Client: The target is a phage integrase N-terminal SAM-like domain-containing protein, possibly just one domain of it: MQLEQLVKEYLLELKLENYSKRTIETYRQHINKFISFYKEEIDTDLDIDNISKIHYKLFISQLLDNSLRATYINAILKSNKALWNYLVLERVLKTSPMDSIKLLKEDKQTLTTFKQGNKEYVKCLENGHLFRC

The starting binder is a nanobody: QVQLVESGGGLVQAEGSLRLSCLVSGDLFSVVAMGWYRQAPGKQREFVARIPPYSPPKYADSVRGRFTISKDNSKKTLYLQMGSLQPEDTAVYYCRLGKFGDYWGQGTQVTVSS

Modelled complex:
Amino acid sequence: MQLEQLVKEYLLELKLENYSKRTIETYRQHINKFISFYKEEIDTDLDIDNISKIHYKLFISQLLDNSLRATYINAILKSNKALWNYLVLERVLKTSPMDSIKLLKEDKQTLTTFKQGNKEYVKCLENGHLFRC
Amino acid sequence: QVQLVESGGGLVQAEGSLRLSCLVSGDLFSVVAMGWYRQAPGKQREFVARIPPYSPPKYADSVRGRFTISKDNSKKTLYLQMGSLQPEDTAVYYCRLGKFGDYWGQGTQVTVSS
């Protein structure tokens, strides 16, 4: 079974489940990033039986080499995981090629120290929000 | 760490044959597509042949029917069998791993005399 056809069916399922057009387009773009990578680096034959975790590891390596941020890479990976989980639920596959693929650690940035009472604390920045580490 | 080492180039007369080899180090040999490119003096590097893991090989129109790309997974070696060679096939030939990244060999010179 060819991945491109299965992606069309998955995106139609999202529409039938009343997902927004914006969400569906985001999923399409994220999944198409993997498809483009696969066609360029691996094979133009997108038989799902040939797609494995090594291809997703190579894909992540390419995204990192292109200096994409971990939060953005994780958004791409989540959309791809949702696709493969759907295919497993529909019994198209027994197991997902992404089952062992972990999301990237997102950066915390230590910005300053501050003192409160007799204790010294560190402020961190994560996803644009300051918080006490 | 991936290294690509081409060999088998040389001087050959027109209508002759030559086999190029590319020895690949590392774990990606059987996982990604591989290919041959060539660059003649004063010209841009051009595609010659590509062999993906699961699909049939593909060739540039200029070499189809004369050149054959193949690989030996046990030896981690990519081959280009070149037949019916013509002076316009004179170039430095490079092997490549995938299309992204900079996994190129050093090149091997092929010179076809008339």
């Amino acid at each position: 079974m060819q991945l491109e056809q299965l992606v069309k069916e998955y995106l139609l399922e999202l529409k039938l489940e009343n997902y927004s057009k914006r969400t569906i387009e985001t999923y399409r773009q994220h999944i198409n990033k993997f498809i483009s990578f696969y066609k360029e680096e691996i094979d133009t034959d997108l038989d799902i039986d040939n797609i494995s975790k090594i291809h997703y590891k190579l894909f992540i390596s390419q995204l990192l080499d292109n200096s994409l941020r971990a939060t953005y890479i994780n958004a791409i990976l989540k959309s791809n995981k949702a696709l493969w989980n759907y295919l497993v639920l529909e019994r198209v596959l027994k197991t997902s090629p992404m089952d062992s693929i972990k999301l990237l650690k997102e950066d915390k940035q230590t910005l300053t120290t501050f003192k409160q009472g007799n204790k010294e604390y560190v402020k961190c920045l994560e996803n644009g929000h300051l918080f006490r580490c | 760490q991936v290294q690509l080492v081409e060999s088998g180039g040389g001087l050959v007369q027109a209508e002759g044959s030559l086999r190029l080899s590319c020895l690949v180090s590392g774990d990606l040999f059987s996982v990604v597509a591989m290919g041959w490119y060539r660059q003649a003096p004063g010209k841009q590097r051009e595609f010659v042949a590509r062999i993906p893991p699961y699909s049939p090989p593909k060739y540039a129109d200029s070499v189809r029917g004369r050149f054959t790309i193949s690989k030996d997974n046990s030896k981690k070696t990519l081959y280009l069998q070149m037949g019916s060679l013509q002076p316009e096939d004179t170039a430095v030939y490079y092997c490549r791993l995938g299309k992204f990244g900079d996994y190129w060999g050093q090149g091997t010179q092929v010179t076809v005399s008339s």

Where does it sit?

Consultant: On an acidic stretch of the target, Glu40 to Asp45, where a helix runs into a loop, and on the hydrophobic Ile42, Ile54 and Leu58. All structures and binding outcomes here are predicted, not measured. Numbering is sequential along each chain, not an antibody scheme.

Client: Substitutions are always in the binder, and the residues they touch are the target's. The parent is the best design so far. Leu28 rests on Leu58, while Tyr54 lies against Asp43 and Asn50, its backbone hydrogen-bonded to Asp43. Any binding penalty from Leu28Arg with Tyr54Asp?

Consultant: Yes, a large predicted penalty, with no reliable pose. Arginine probably suits the hydrophobic Leu58 poorly, and aspartate may repel Asp43.

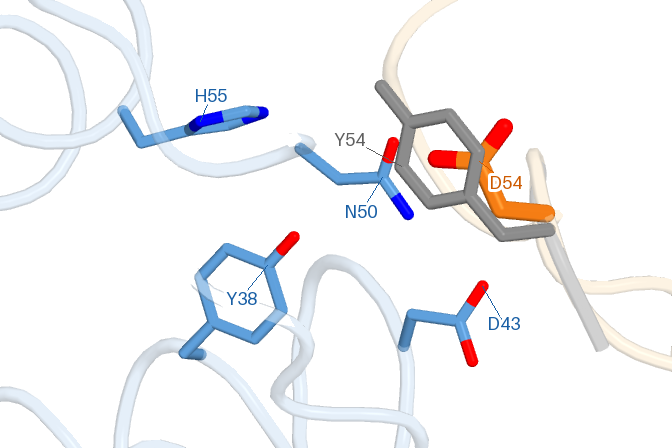
Tyr54Asp overlaid on the parent's pose, old side chain gray and new orange, with target Tyr38, Asp43, Asn50 and His55 blue. Throughout, dashed lines are the polar contacts of just the one model drawn; the description keeps to bonds found in a majority of the models.

Client: Leu28 touches Leu58, Pro53 sits on Ile42 and Asp43, and Gly98 grazes Glu41. Do Leu28Phe, Pro53Phe and Gly98Tyr together raise, lower or preserve binding?

Consultant: They lower predicted binding sharply. No dependable pose emerges, so contacts cannot explain why.

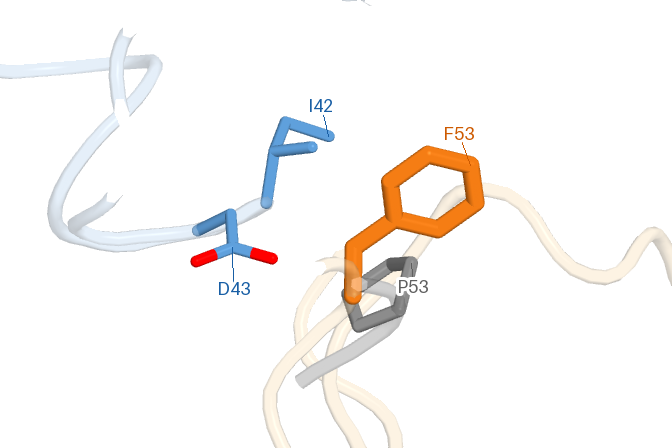
Pro53Phe overlaid on the parent's pose beside target Ile42 and Asp43.

Client: Near Pro53, Ser55 hydrogen-bonds to Asp43 through backbone and side chain. The backbones of Lys99 and Phe100 bond to Glu41. If we make Pro53Glu, Ser55Gly, Lys99Arg and Phe100Pro, do we lose affinity?

Consultant: Yes, predicted affinity falls steeply, and the placement is uncertain. Proline has no backbone NH to offer Glu41, glycine lacks serine's hydroxyl, and glutamate adds acid to an acidic site. Any of these could hurt.

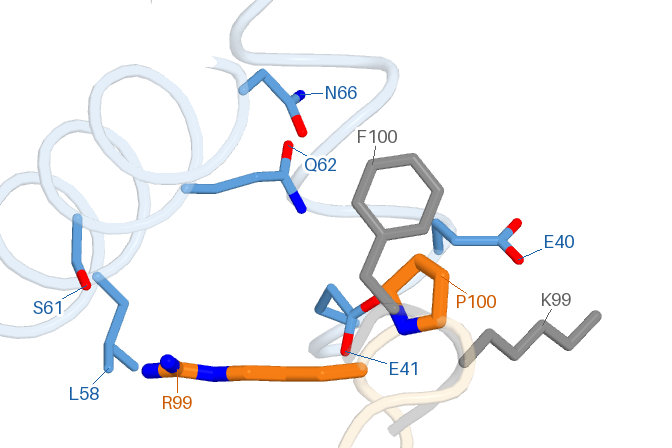
Lys99Arg and Phe100Pro overlaid on the parent's pose near target Glu40, Glu41 and Gln62.

Client: Pro53 and Tyr54 together cover Ile42, Asp43 and Asn50, while Gly101 has no lasting contact. Any penalty from Pro53Phe, Tyr54Lys and Gly101Ser?

Consultant: None; it's a predicted bonus, and this mutant becomes the parent. Phe53 bonds backbone to backbone with Ile42 and lies against Ile42, Asn50 and His55. Lys54 keeps the backbone bond to Asp43 and the Asn50 contact, and Ser101 brushes Glu41. The ring plausibly fills more space while lysine complements the acids, though their shares cannot be separated.

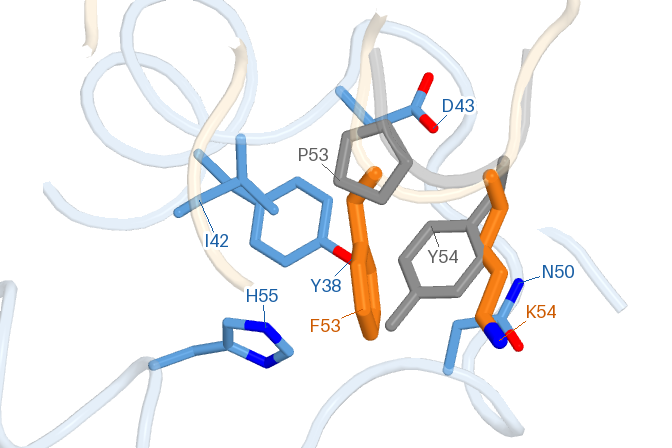
Pro53Phe and Tyr54Lys with target Ile42, Asp43, Asn50 and His55.

Client: Leu28 meets Leu58, Val32 meets Ile42, and Pro52 and Ser55 engage Asp43. What do Leu28Trp, Val32Ile, Pro52Asn and Ser55Gly do to binding?

Consultant: They lower it greatly in the prediction. Trp28 reaches Ile54 as well as Leu58, and Asn52 stays on Asp43, but Ile32 trades Ile42 for Leu58 and Gly55 keeps only the backbone bond. Losing serine's hydroxyl and proline's rigidity may loosen CDR2.

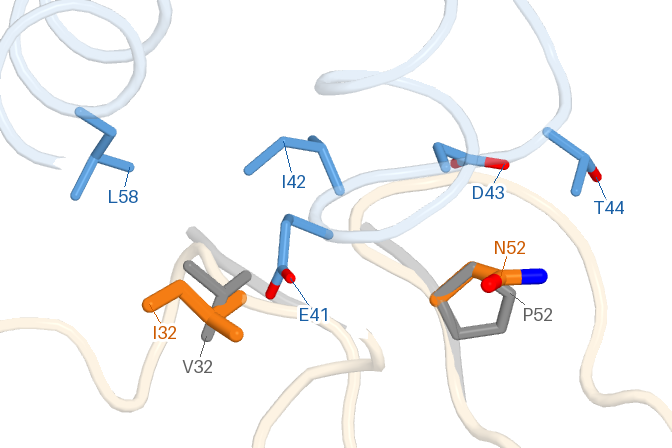
Val32Ile and Pro52Asn with target Ile42, Asp43 and Leu58.

Client: Lys54 touches Asn50, and both it and Ser55 bond to Asp43. If we make Lys54Tyr and Ser55His, do we lose affinity?

Consultant: Yes, computed affinity plunges, leaving no convincing pose. Histidine may be too bulky for serine's place, and tyrosine removes a positive charge near Asp43.

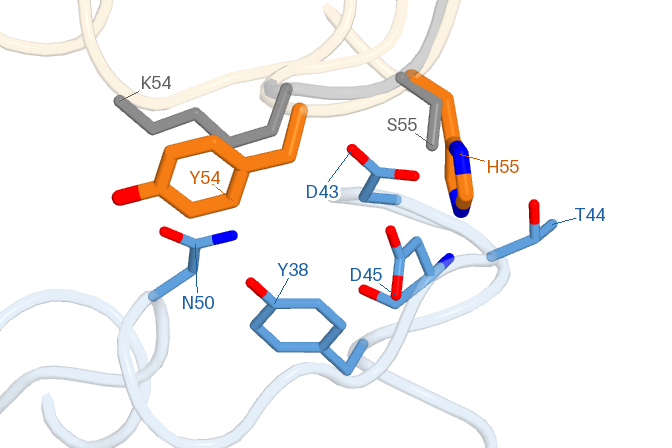
Ser55His and Lys54Tyr overlaid on the parent's pose near target Asp43, Asp45 and Asn50.

Client: Phe53 contacts Ile42, Asn50 and His55, Ser55 holds Asp43, Gly98 skims Glu41, and Phe100 covers Glu40 and Glu41. Any penalty from Phe53Ile, Ser55Ala, Gly98Ala and Phe100Asn?

Consultant: Yes, a heavy one is predicted, with no trustworthy pose. Removing both the ring and the hydroxyl from CDR2 is a plausible cause, though nothing is isolated.

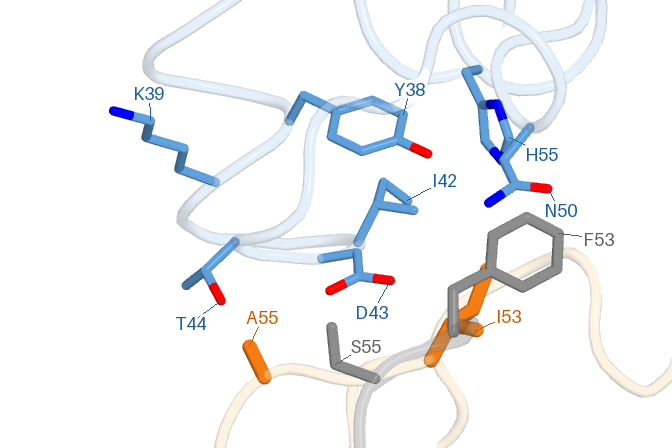
Phe53Ile and Ser55Ala with target Ile42, Asp43, Asn50 and His55.

Client: Val32 rests on Ile42, Arg50 bonds to Glu40's backbone, and Pro52 touches Asp43. Do Val32Trp, Arg50Asn and Pro52His raise, lower or preserve binding?

Consultant: They lower modelled binding severely, and the nanobody finds no clear position. Asparagine is probably too short for arginine's bond, and the new rings may crowd the interface.

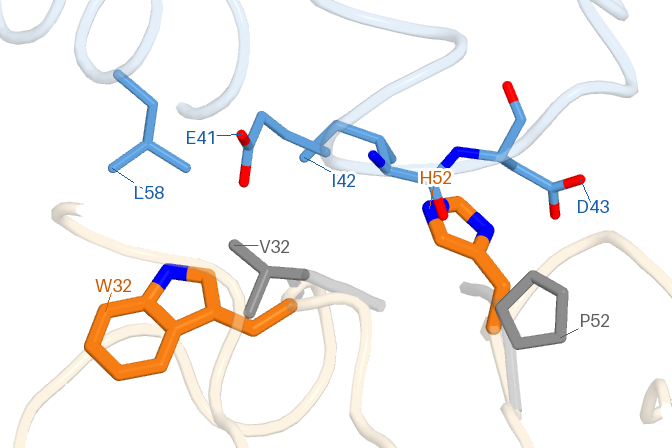
Pro52His and Val32Trp overlaid on the parent's pose near target Ile42, Asp43 and Leu58.

Client: Val32 touches Ile42, and Phe100 lies across Glu40 and Glu41. Do we lose affinity with Val32Tyr and Phe100Asn?

Consultant: No, we gain predicted affinity, and both carry forward. Tyr32 spans Glu41, Ile42 and Leu58, while Asn100 keeps the backbone bond to Glu41. The binder's Val31 picks up Leu58 and its Ala33 picks up Ile42, though Phe53 leaves Asn50. Tyrosine's broader coverage probably helps, and the ring at 100 appears dispensable here.

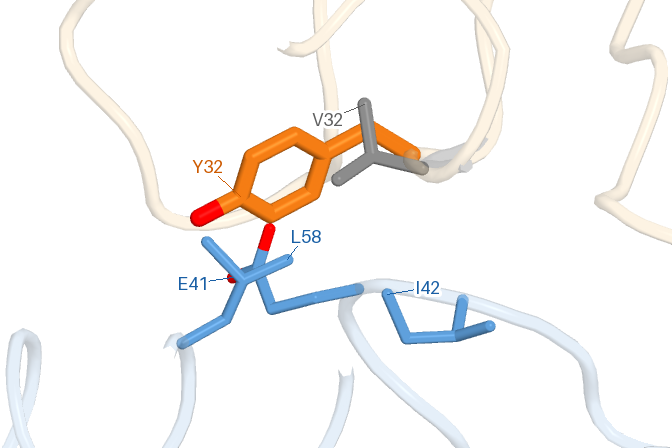
Val32Tyr with target Glu41, Ile42 and Leu58.

Client: Val31 sits on Ile54 and Leu58. The Lys99 and Asn100 backbones bond to Glu41, which Ser101 grazes. Any penalty from Val31Leu, Lys99Pro, Asn100Leu and Ser101Ile?

Consultant: Yes, a large computed penalty, without a settled pose. Proline removes a backbone donor and may distort CDR3, while greasy side chains probably suit Glu41 poorly.

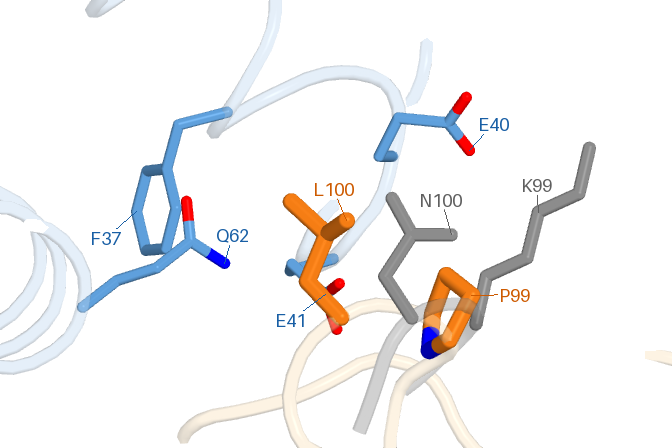
Asn100Leu and Lys99Pro overlaid on the parent's pose near target Glu40, Glu41 and Gln62.

Client: Leu28 now only brushes Leu58, as Lys58 does Thr44 and Gly98 does Glu41. Asp102 has no stable partner. How do Leu28Phe, Lys58Gln, Gly98Tyr and Asp102Arg affect binding?

Consultant: They raise predicted binding, giving a new parent. Phe28 covers Ile54 and Leu58, and Tyr98 lies against Glu41. Gln58 and Arg102 stay peripheral. The binder's Arg50 gains a bond to Lys39's backbone, while Ala33 loses its Ile42 contact and Lys99 its Glu41 bond. Added aromatic packing is a plausible reason. Yet Phe28, Phe53 and Tyr98 together fare badly in the starting design, so their value seems to depend on the surrounding sequence.

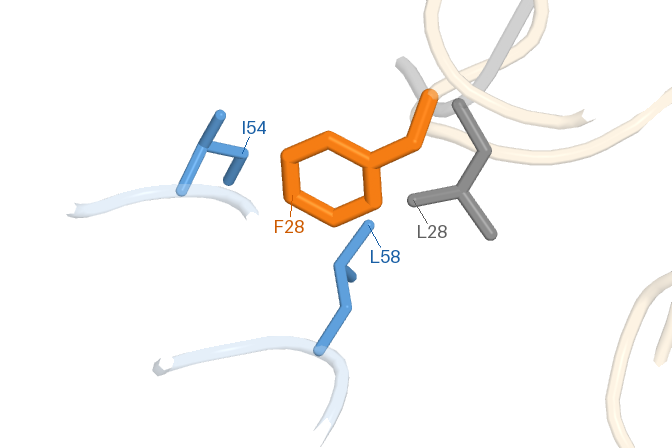
Leu28Phe with target Ile54 and Leu58.

Client: Tyr32 spans Glu41, Ile42 and Leu58, and Tyr98 leans on Glu41. If we make Tyr32Ile and Tyr98Gln, do we lose affinity?

Consultant: Yes, expected affinity falls. Ile32 reaches only Ile42, and Gln98 hardly meets Glu41. Ala33 and Lys99 recover their lost contacts and Val31 shifts from Leu58 to Ile54, but that apparently cannot replace the rings.

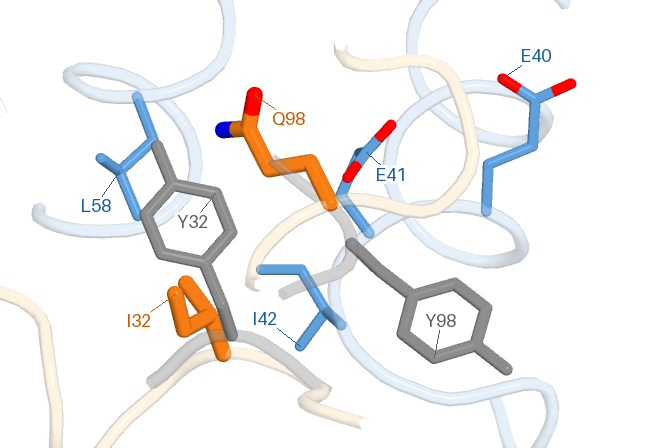
Tyr32Ile and Tyr98Gln with target Glu41, Ile42 and Leu58.

Client: Arg50 bonds to Lys39's backbone, and Arg96 forms a salt bridge with Glu40. Any penalty from Arg50Leu with Arg96Thr?

Consultant: Yes, a severe predicted penalty, with no credible pose. Both replacements are short and neutral, so they probably forfeit those bonds and some attraction to the acidic surface.

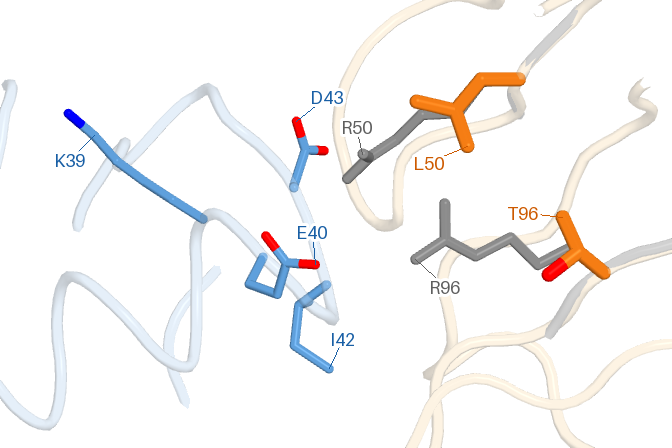
Arg50Leu and Arg96Thr overlaid on the parent's pose near target Lys39 and Glu40.

Client: With Arg96 paired to Glu40 and Tyr98 on Glu41, do Arg96Gln and Tyr98Trp raise, lower or preserve binding?

Consultant: They lower computed binding drastically, leaving the pose in doubt. Glutamine cannot form the salt bridge, a likely cost, though tryptophan's bulk could also matter.

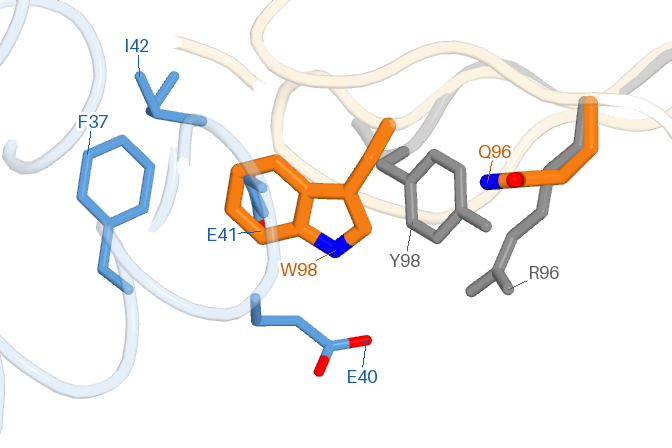
Tyr98Trp and Arg96Gln overlaid on the parent's pose near target Glu40 and Glu41.

Client: Tyr32 covers Glu41, Ile42 and Leu58, Phe53 meets Ile42 and His55, Ser55 bonds to Asp43, and Asn100 to Glu41. Do we lose affinity with Tyr32Met, Phe53His, Ser55Asn and Asn100Asp?

Consultant: Yes, predicted affinity falls a long way. Met32 keeps tyrosine's partners, Asn55 adds bonds to Thr44 and Asp45, and Asp100 touches Gln62 and bonds to Asn66. However, His53 loses target His55, and Asp100 puts negative charge beside Glu41. Repulsion and lost packing may outweigh the extra hydrogen bonds.

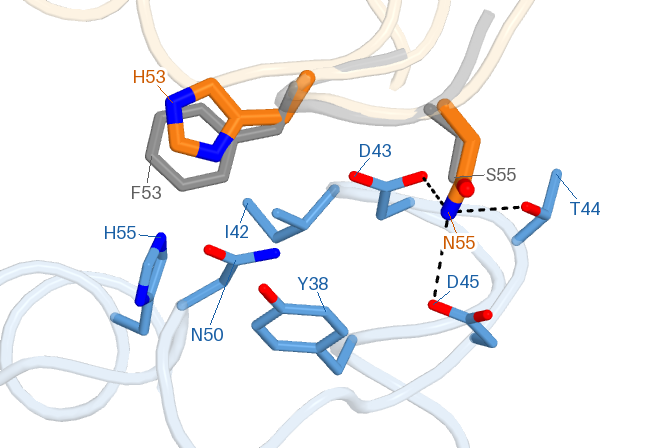
Phe53His and Ser55Asn with target Ile42, Asp43, Thr44, Asp45 and His55.

Client: Ser55 holds Asp43, and Tyr98 rests on Glu41. Any penalty from Ser55Thr with Tyr98His?

Consultant: Yes, a penalty is predicted. Thr55 retains serine's bonds and presses against Asp43 and Asp45, while His98 stays on Glu41 and bonds to Glu40's backbone. These contacts don't explain the loss.

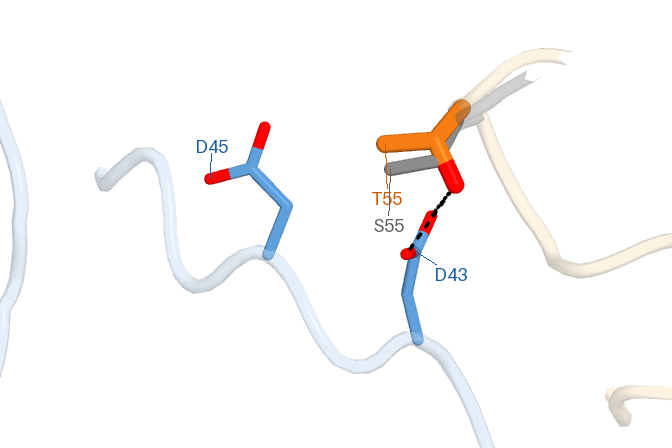
Ser55Thr with target Asp43 and Asp45.

Client: Ala33 pairs backbone to backbone with Glu41, which Tyr98 also touches. What do Ala33Phe and Tyr98His do to binding?

Consultant: They lower modelled binding greatly, and no firm pose remains. His98 accompanies a smaller loss in the previous mutant, so I suspect Phe33 crowds the backbone pairing.

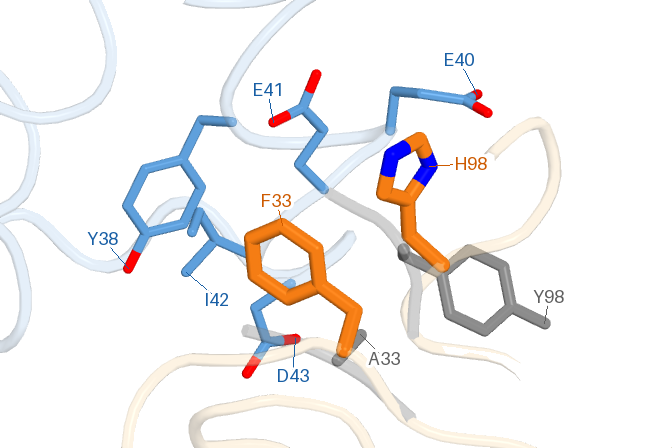
Ala33Phe and Tyr98His overlaid on the parent's pose near target Glu40, Glu41 and Ile42.

Client: Arg50 reaches Lys39's backbone, and Tyr98 covers Glu41. If we make Arg50Tyr and Tyr98Arg, do we lose affinity?

Consultant: Yes, predicted affinity drops sharply. Neither new residue keeps a consistent target contact. Net charge is unchanged, which suggests that where the arginine sits matters.

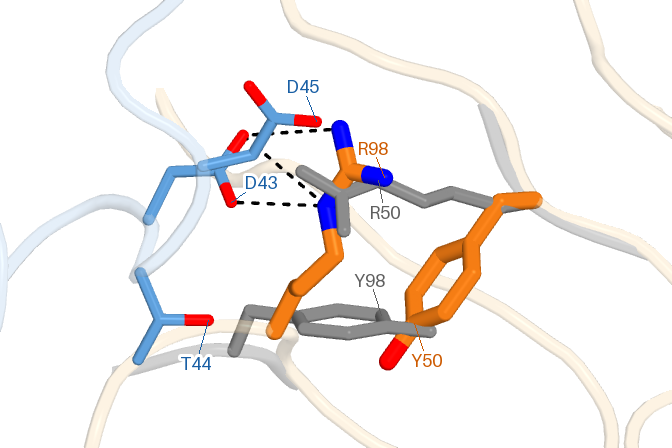
Tyr98Arg and Arg50Tyr, with the parent overlaid on the mutant's pose, near target Asp43, Thr44 and Asp45.

Client: Which design comes out best?

Consultant: The current parent, predicted to bind far better than the start, with a confidently modelled interface. It carries Leu28Phe, Val32Tyr, Pro53Phe, Tyr54Lys, Lys58Gln, Gly98Tyr, Phe100Asn, Gly101Ser and Asp102Arg: QVQLVESGGGLVQAEGSLRLSCLVSGDFFSVYAMGWYRQAPGKQREFVARIPFKSPPQYADSVRGRFTISKDNSKKTLYLQMGSLQPEDTAVYYCRLYKNSRYWGQGTQVTVSS

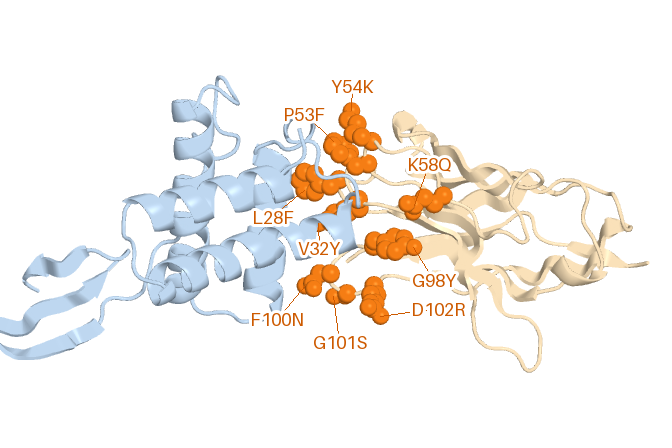
The final complex, target pale blue and binder pale orange, with side chains that differ from the start as orange spheres.

Client: So what does this target want from a binder?

Consultant: The predictions favor backbone hydrogen bonds along the acidic stretch, from binder Ala33 and Asn100 to Glu41, Phe53 to Ile42, and Lys54 and Ser55 to Asp43. Around these they favor aromatic packing: Phe28 on Ile54 and Leu58, Tyr32 across Glu41, Ile42 and Leu58, Phe53 on Ile42 and His55, and Tyr98 on Glu41. They also favor keeping Arg50 for Lys39's backbone, Arg96 for Glu40, and Pro52 and the small hydroxyl side chain of Ser55 for Asp43.

Substitutions come in groups here, so each preference is an inference. With that caution, the predictions argue against new acidic residues at binder positions 53, 54 or 100, proline at 99 or 100, bulk at 33, and replacing Ser55 or either interface arginine.